User: The target is a type III secretion system chaperone from Succinivibrio, and the binder is a 79-residue minibinder.

Target sequence: MKSDELLKQLGEVLNIELSFTENGYCSVLFDEDEVVFEKFGSQLYLISELGKIQDNMQVLRRVLSANYLGEESGQATISIKEEDDTFVMHRIIDGDIPYPDFEKVLIIFLKAVRYWKEWISIPFPEDADKKNEASVRPDFSIMVDQLS

Starting binder sequence: QLMPRIIIAGDFDGLSREARREVARAARRVLKKYDYKGRVFILFNPDEPSELQVNIPDADEDLREDIEDAVLEVVEANQ

The two are predicted to dock like this:
Amino acid sequence: MKSDELLKQLGEVLNIELSFTENGYCSVLFDEDEVVFEKFGSQLYLISELGKIQDNMQVLRRVLSANYLGEESGQATISIKEEDDTFVMHRIIDGDIPYPDFEKVLIIFLKAVRYWKEWISIPFPEDADKKNEASVRPDFSIMVDQLS
Amino acid sequence: QLMPRIIIAGDFDGLSREARREVARAARRVLKKYDYKGRVFILFNPDEPSELQVNIPDADEDLREDIEDAVLEVVEANQ
């Protein structure tokens, strides 16, 4: 299975033996960021929880805007998991891509996860108490461009 | 880069997501104590916590043992 080969190669790069469970999942913690790899047919899903939903229109609009053409979400999708009241990021890829392409996808995914976890963790003021949220939170584009 | 400093894999079904993050934080605190700049690889089986594997290239045994102890303490506190 091509997704199994991608996970095996990732394990070799990370010096850890990785395999899917019988249910088709593999969880890896990259520092404090957990990514669940899930195989489904010929596809591989990357899934990470970002944090509790802030029920604030400015937050929801910003997150929804980040999904536009994938430009601010690292080509991933940020969704709401209603059962857990959380923002979740996921990306779906073909399991038959070359490993180097998979590695690039994973790097971008992890950076997007870290950026949006940090962004979501900062409480957005409900009142207009003159706190400028844009000046407090880093721009996603700047963080991505600083990837070497 | 793909290369975070702490990589933990295994079957985490027996630990909450917060407990999993606390495992990573415990390992990081030990790395800071030793000023260790390399990477740590941890293979974790919550069904058999005594079989925790900590692999740290180029590290002395004191660092490895301290990480083992810190991780196991978090696991025991969250069972």

Every structure and every effect discussed here is computed, not measured: each effect rests on an interface score from a structure prediction model.

User: Does combining Pro4→Leu, Phe12→Ser and Arg20→Trp favour binding or disfavour it?

Reply: It is predicted to disfavour it, strongly, so the starting binder remains the parent sequence. There, loop residues Pro4 and Phe12 pack on the target's Phe30 and Ser27, while Arg20, on the first helix, forms a salt bridge with the target's Glu34. The model finds no dependable placement for the new design, so its contacts can't be read. Trp20 has no charge to offer Glu34, which may contribute, but the three mutations can't be separated.

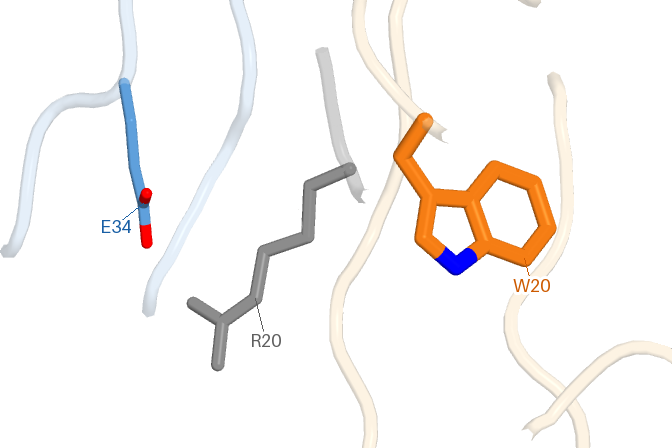
Close-up of Arg20→Trp near the target's Glu34, with the old side chain gray, the new one orange and the target blue. Here and below, any dashes link polar atoms that lie close in one sampled model; a bond that most other predictions lack is treated as absent in the text.

User: What happens to affinity for the target when Arg5→Gln and Asp11→Asn are introduced into the binder?

Reply: Predicted affinity rises, and this design becomes the parent sequence. The contacts don't explain why. Residue 5, in the loop before the first strand, hydrogen-bonds to the target's Asp31 through its backbone, and does so with either side chain. Residue 11 has no steady target contact before or after.

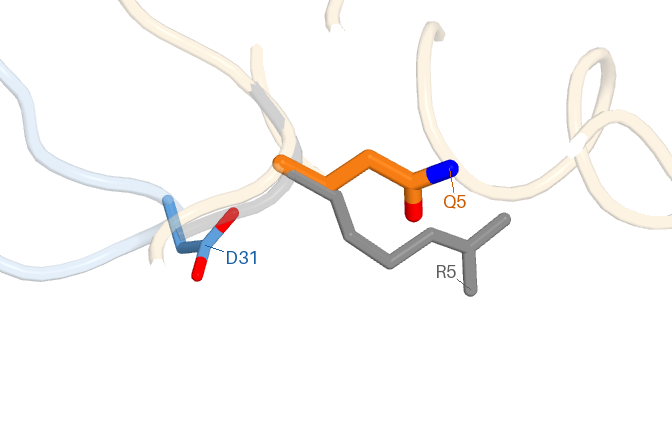
Close-up of Arg5→Gln near the target's Asp31.

User: On that new parent sequence, do Ile7→Val and Phe41→Ala leave binding intact?

Reply: Yes, and they are predicted to improve it, so both are carried forward. On the first strand, Ile7 packs on the target's Leu14 and Phe30; Val7 keeps only Leu14. On the second strand, Phe41 covers the target's Leu14, Asn15 and Ile16, while Ala41 keeps only Ile16. Elsewhere, the side chain of Asn55 gains a hydrogen bond to the backbone of the target's Asn15. Perhaps the smaller side chains let the surfaces fit better, since direct contacts at both positions shrink.

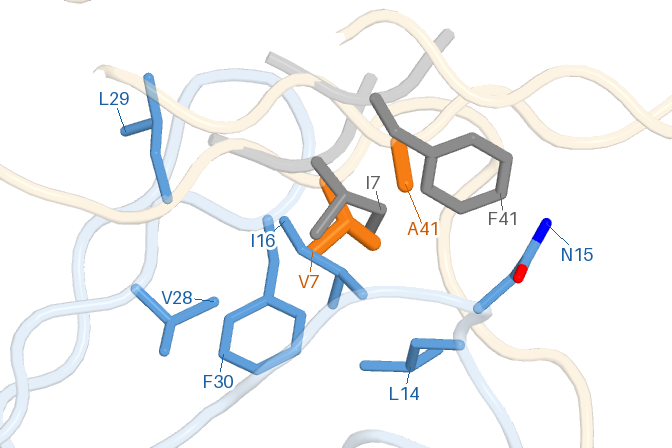
Close-up of Ile7→Val and Phe41→Ala near the target's Leu14, Asn15, Ile16 and Phe30.

User: Is the variant with Met3→Gln, Pro4→Leu and Arg25→Met predicted to bind the target more strongly?

Reply: Yes, it appears to bind more strongly, and it becomes the parent sequence. In the loop, Met3 packs on the target's Ile107, whereas Gln3 makes a backbone hydrogen bond to the target's Arg114. Leu4 keeps Pro4's contact with Phe30 but not the one with Leu110, which neighbouring Leu2 now covers, along with Lys111. On the helix, Met25 gives up Arg25's salt bridge with the target's Glu32. That loss is evidently affordable in this combination; the new loop contacts may compensate.

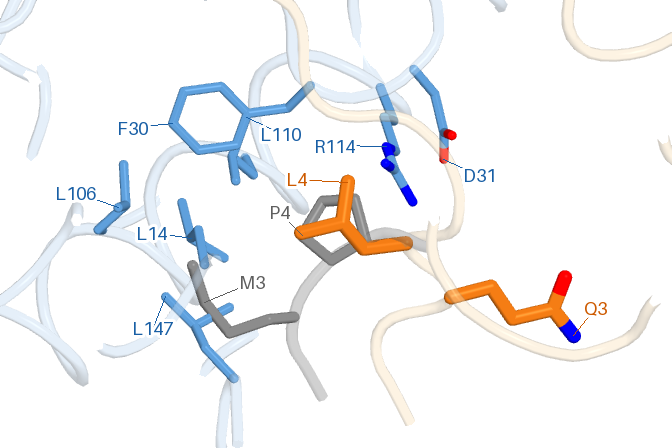
Close-up of Met3→Gln and Pro4→Leu near the target's Phe30, Leu110 and Arg114.

User: Do Ala9→Met and Ala41→Trp weaken binding?

Reply: Yes, by a large predicted margin, and the parent sequence stays. Both positions sit on strands and pack on the target's Ile16. Met9 also reaches Leu18, and the Trp41 side chain hydrogen-bonds to the backbone of Leu14. Yet Leu2 loses Leu110 and Lys111, and Gln3 loses its bond to Arg114. Two much bulkier side chains may be crowding the interface, though which matters more is unknown.

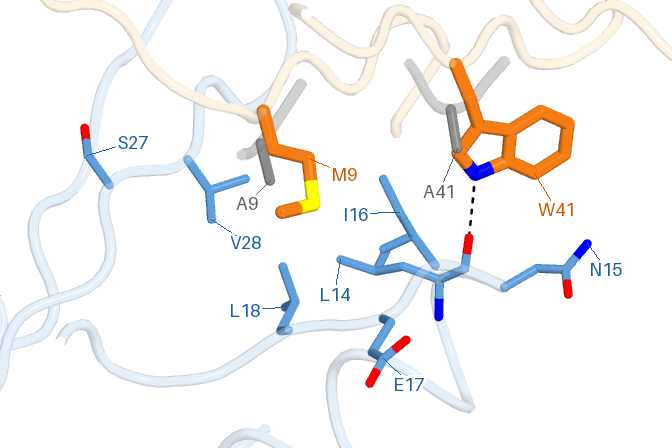
Close-up of Ala9→Met and Ala41→Trp near the target's Leu14, Ile16 and Leu18.

User: If Arg17→Lys and Arg20→Val were adopted, would they be worth keeping for binding purposes?

Reply: No, binding is predicted to decline with them, so neither is kept. Both residues are on the first helix. Lys17 retains the salt bridge with the target's Glu49 and adds one with Glu34. Arg20 packs on the target's Leu29 and pairs with Glu34; Val20 barely touches Leu29 and, being uncharged, cannot pair with Glu34. Losing both roles at position 20 is a plausible cause, though the pair was tested together.

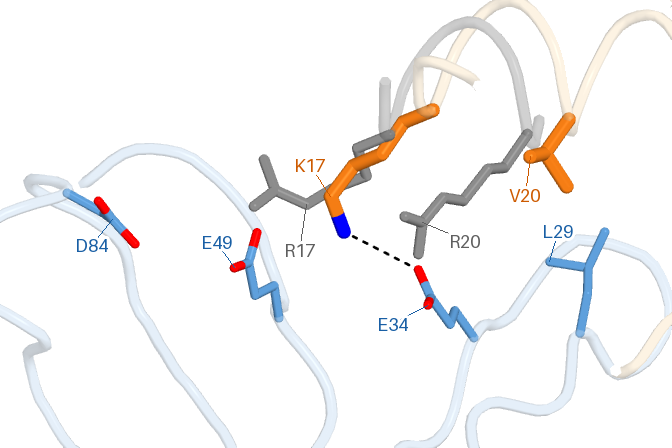
Close-up of Arg17→Lys and Arg20→Val near the target's Leu29, Glu34 and Glu49.

User: Do Arg20→Lys and Ala24→Lys favour binding or disfavour it?

Reply: They are predicted to disfavour it strongly, and the parent sequence is unchanged. Lys20 keeps the salt bridge with the target's Glu34 but loses the packing on Leu29. One helical turn along, Lys24 adds a salt bridge with the target's Glu32, where Ala24 only packs. An extra charge pair therefore doesn't rescue the design. In the loop, Leu2 and Gln3 also lose their contacts with Leu110, Lys111 and Arg114.

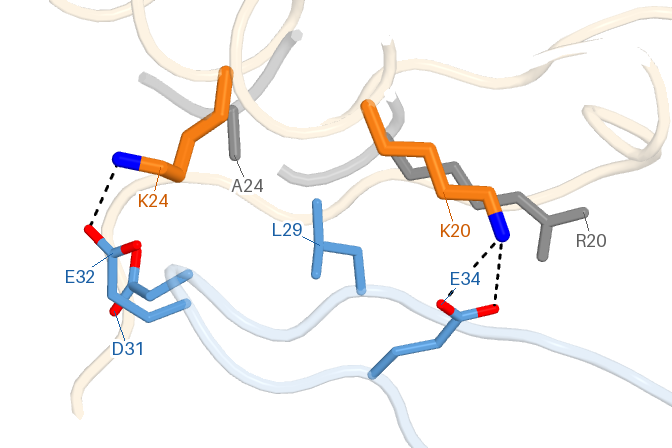
Close-up of Arg20→Lys and Ala24→Lys near the target's Leu29, Glu32 and Glu34.

User: What happens to affinity when Gln1→His, Ile6→Arg and Phe12→Thr are introduced together?

Reply: Predicted affinity falls sharply; the parent sequence stands. Residue 1 has only faint contacts either way. On the first strand, Ile6 pairs backbone to backbone with the target's Asp31, and Arg6 keeps just part of that bonding. Phe12 packs on the target's Ser27 and Leu29. Thr12 still packs on Leu29 and hydrogen-bonds to Glu34 and to the backbone of Ser27, but it is smaller and more polar, which may suit this greasy contact less well.

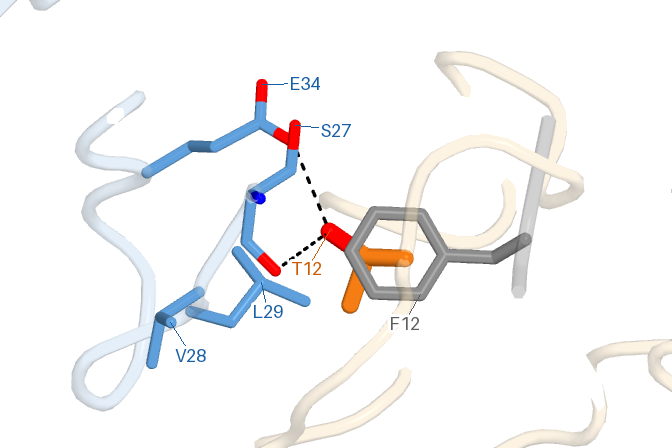
Close-up of Phe12→Thr near the target's Ser27, Leu29 and Glu34.

User: Do Arg21→Lys and Lys33→Asp leave binding intact?

Reply: Yes, essentially untouched by prediction, so there is no gain to carry forward. On the helix, Arg21 only grazes the target's Leu29 and Glu32, and Lys21 only grazes Glu32. Residue 33 has no steady target contact with either side chain, so even reversing its charge has little to act on.

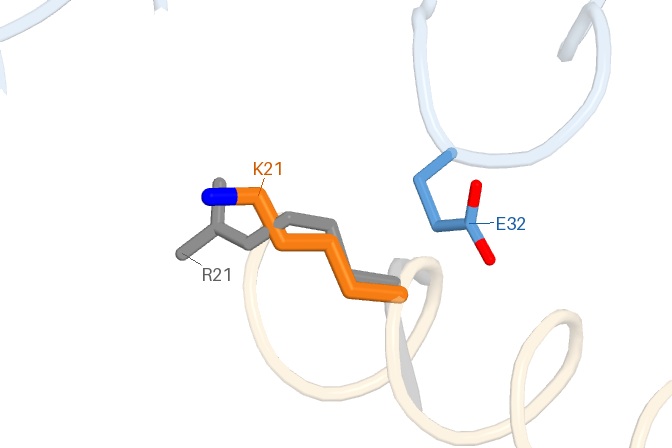
Close-up of Arg21→Lys near the target's Glu32.

User: Is the variant with Phe12→Tyr and Leu43→Tyr predicted to bind the target more strongly?

Reply: No, it appears to bind more weakly, and the parent sequence remains. Tyr12 still packs on the target's Ser27 and adds a side-chain hydrogen bond to that residue's backbone, but it loses Leu29. Tyr43, on the second strand, still packs on Ile16, as Leu43 does. The added polarity at position 12 may cost more than its hydrogen bond returns, although Tyr43 could share the blame.

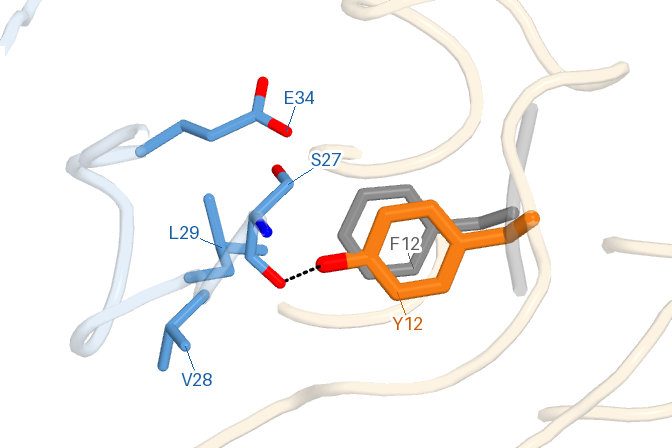
Close-up of Phe12→Tyr near the target's Ser27, Leu29 and Glu34.

User: Do Ile6→Trp and Arg17→Asn weaken binding?

Reply: Yes, severely, according to the model, so neither is kept. Trp6 preserves the backbone bonds to the target's Asp31 and also packs on it. Asn17 replaces Arg17's salt bridge with the target's Glu49 by a hydrogen bond. Being neutral, Asn can't supply the charge attraction, a likely but unisolated part of the loss. Ala9 also loses its contact with Ile16.

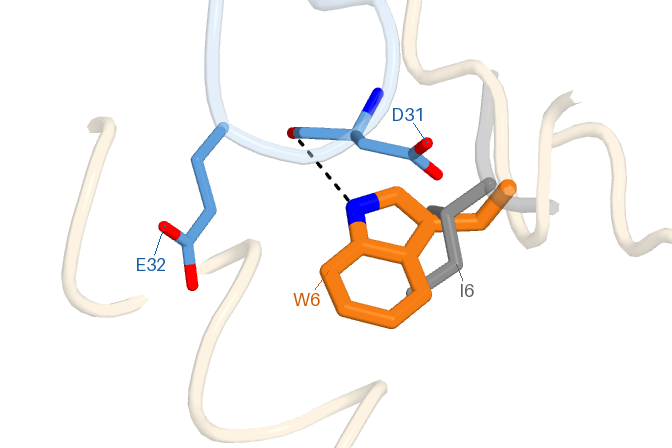
Close-up of Ile6→Trp near the target's Asp31 and Glu32.

User: If Leu4→Pro, Ala41→Phe and Glu48→Asp were adopted, would they be worth keeping?

Reply: Not especially; predicted binding barely changes, and the parent sequence stays. Pro4 packs on the target's Leu14 as well as Phe30. Phe41 covers Leu14 and Asn15 rather than Ile16. Residue 48 has no steady target contact in either form. Leu2 shifts away from Leu110 and Lys111 towards Leu14, Phe30 and Glu103, so contacts seem to be traded rather than gained overall.

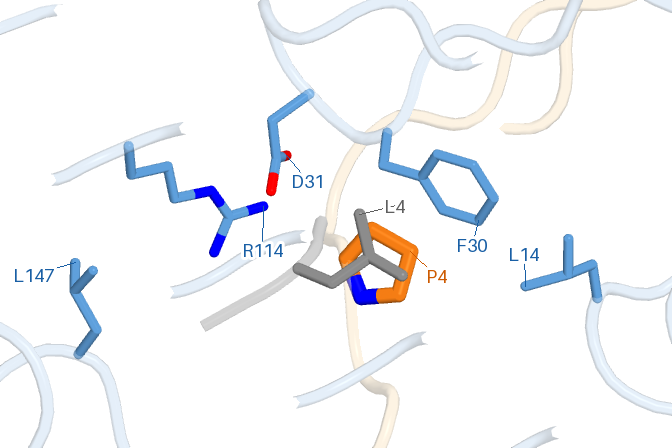
Close-up of Leu4→Pro near the target's Leu14 and Phe30.

User: Do Leu2→Ser and Ala41→Gln favour binding or disfavour it?

Reply: Neither, it seems, so the parent sequence is retained. Leu2 packs on the target's Ile107, Leu110 and Lys111 and makes a backbone hydrogen bond to Asp145; Ser2 has no steady contact at all. Gln41 keeps Ile16, adds Asn15, and hydrogen-bonds through its side chain to the backbone of Leu14. Those gains may offset the losses, or the contacts at position 2 may count for little.

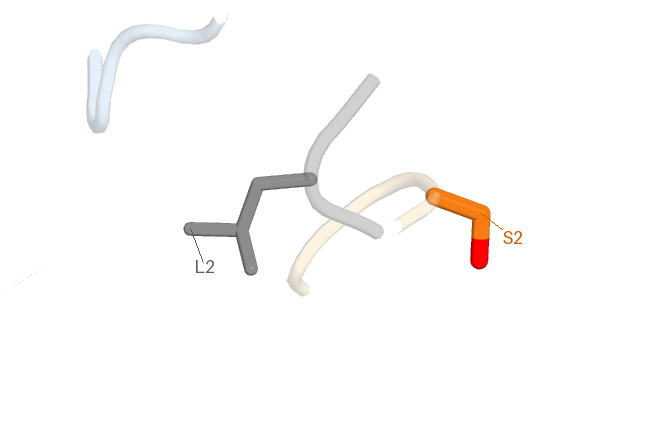
Close-up of Leu2→Ser, with the old binder laid onto the new pose and no target residue near enough to show.

User: What happens to affinity when Gln1→Tyr and Leu4→Lys are introduced?

Reply: Predicted affinity falls, and the parent sequence holds. Tyr1 packs widely, on the target's Ile107, Leu110, Lys111, Leu147 and Ser148, where Gln1 makes only faint contact. But Leu2 is displaced from Leu110 and Lys111, so part of this is substitution. Lys4 still packs on Phe30 and reaches Asp31; its charge may be a poor match for the aromatic Phe30.

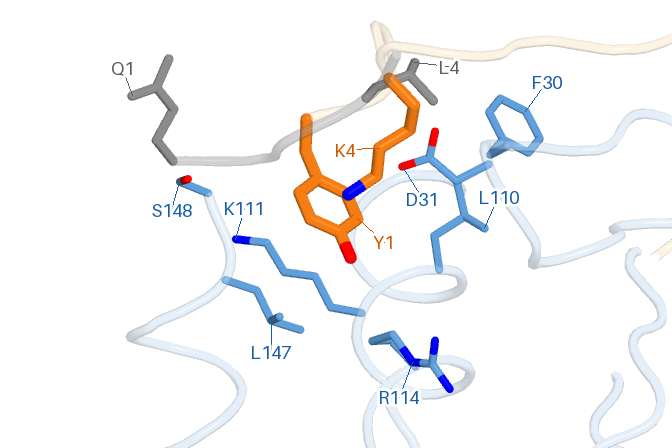
Close-up of Gln1→Tyr and Leu4→Lys near the target's Phe30, Leu110 and Leu147, with the old binder laid onto the new pose.

User: Do Arg21→Asn and Ala24→Arg leave binding intact?

Reply: No, they are predicted to impair it, so the parent sequence is kept. Asn21 loses Arg21's already faint contacts. Arg24 packs on the target's Asp31 and Glu32, yet its neighbours suffer: Phe12 and Arg20 lose Leu29, and Arg28 loses its salt bridge with Asp31. A long side chain at position 24 may be disturbing contacts that were already working.

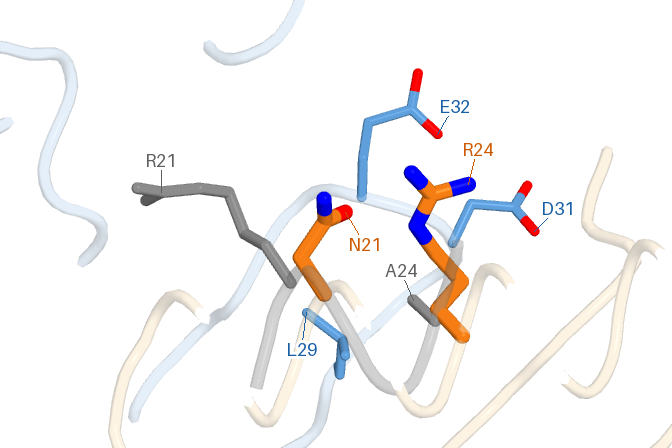
Close-up of Arg21→Asn and Ala24→Arg near the target's Leu29, Asp31 and Glu32.

User: Is the variant with Ala24→Val and Leu43→Ile predicted to bind more strongly?

Reply: No, it appears comparable, and the parent sequence stays. Val24 packs on the target's Asp31 as well as Glu32, and Ile43 packs on Ile16 just as Leu43 does. Both are modest changes between hydrophobic side chains, which fits the small effect.

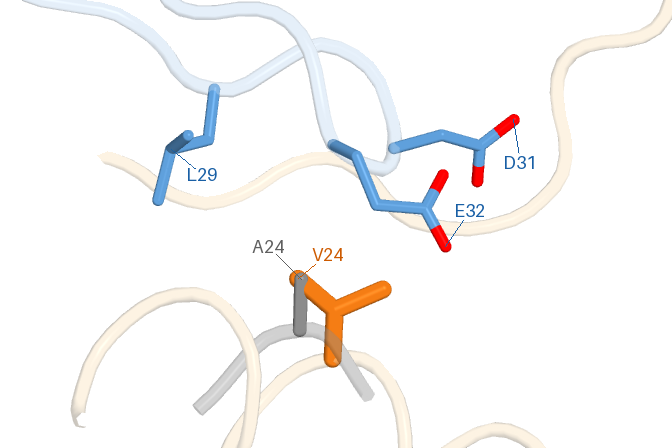
Close-up of Ala24→Val near the target's Asp31 and Glu32.

User: Do Arg20→Tyr and Leu43→Ala weaken binding?

Reply: Yes, by a large predicted margin; neither is carried forward. Tyr20 barely touches the target's Leu29 and has no positive charge to pair with Glu34. Ala43 still packs on Ile16, with a smaller side chain. Phe12 also loses both Ser27 and Leu29. The missing charge at position 20 is a reasonable suspect, but Ala43 may contribute.

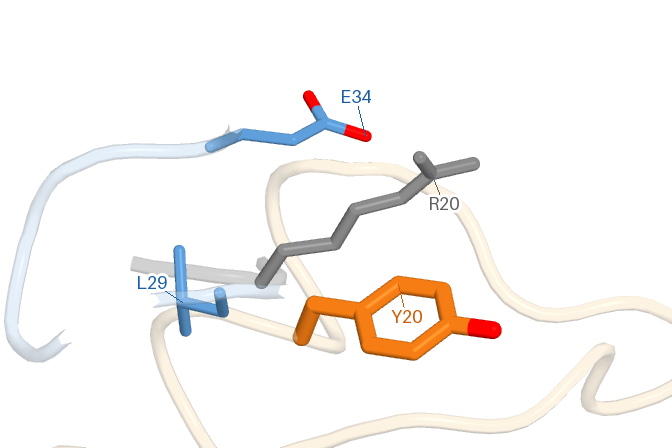
Close-up of Arg20→Tyr near the target's Leu29 and Glu34.

User: If Ile8→Trp and Arg28→Leu were adopted, would they be worth keeping for binding purposes?

Reply: No, predicted binding declines steeply with them, and the parent sequence is unchanged. Ile8, on the first strand, pairs backbone to backbone with the target's Leu29; Trp8 pairs with Ser27 instead. On the helix, Arg28 forms salt bridges with the target's Asp31 and Glu32, while uncharged Leu28 can only pack on Asp31. The altered strand pairing and the lost charge pairs could both matter.

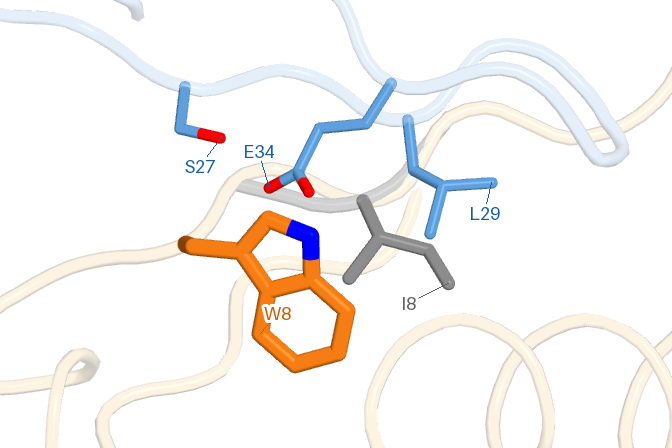
Close-up of Ile8→Trp near the target's Ser27 and Leu29, with the old binder laid onto the new pose.

User: Which design is the best overall?

Reply: The one that added Met3→Gln, Pro4→Leu and Arg25→Met. It also carries Arg5→Gln, Asp11→Asn, Ile7→Val and Phe41→Ala, and its predicted improvement over the starting binder is large.

Best binder sequence: QLQLQIVIAGNFDGLSREARREVAMAARRVLKKYDYKGRVAILFNPDEPSELQVNIPDADEDLREDIEDAVLEVVEANQ

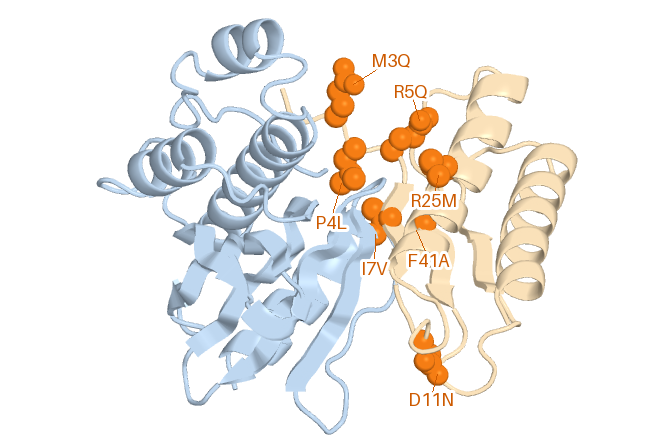
The whole complex, target pale blue and binder pale orange, with side chains that differ from the starting binder as orange spheres.

User: So what does this target want from a binder?

Reply: The predictions favor a first strand, residues 6 to 8, that pairs with the target's Asp31 and Leu29 and carries moderately sized hydrophobic side chains. Designs with Arg or Trp at 6, or Trp at 8, fare much worse, while Val at 7 belongs to an improved one.

Next to it, Phe12 looks worth keeping against Ser27 and Leu29: Ser, Thr and Tyr all appear in weaker designs. The helix should present Arg at 17, 20 and 28 to the target's acidic Glu34, Glu49, Asp31 and Glu32. At 20, Lys, Val, Tyr and Trp all accompany losses, so charge alone seems insufficient. Not every positive charge is needed, though, since Met25 sits in the best design.

Position 24 favors something small and uncharged: Val is tolerated, whereas Lys and Arg come with losses. Position 41 accepts Ala, Phe or Gln, but the design with Trp there, alongside Met9, does badly. At 43, Leu or Ile against Ile16 is the safer choice. In the loop, Leu or Pro at 4 suits Phe30 better than Lys appears to.

Avoid bulky replacements on the strands, and don't judge a mutation by its new contacts alone, because several weaker designs gain some. Every mutation was tested in company, so these are leanings about single positions, not proofs.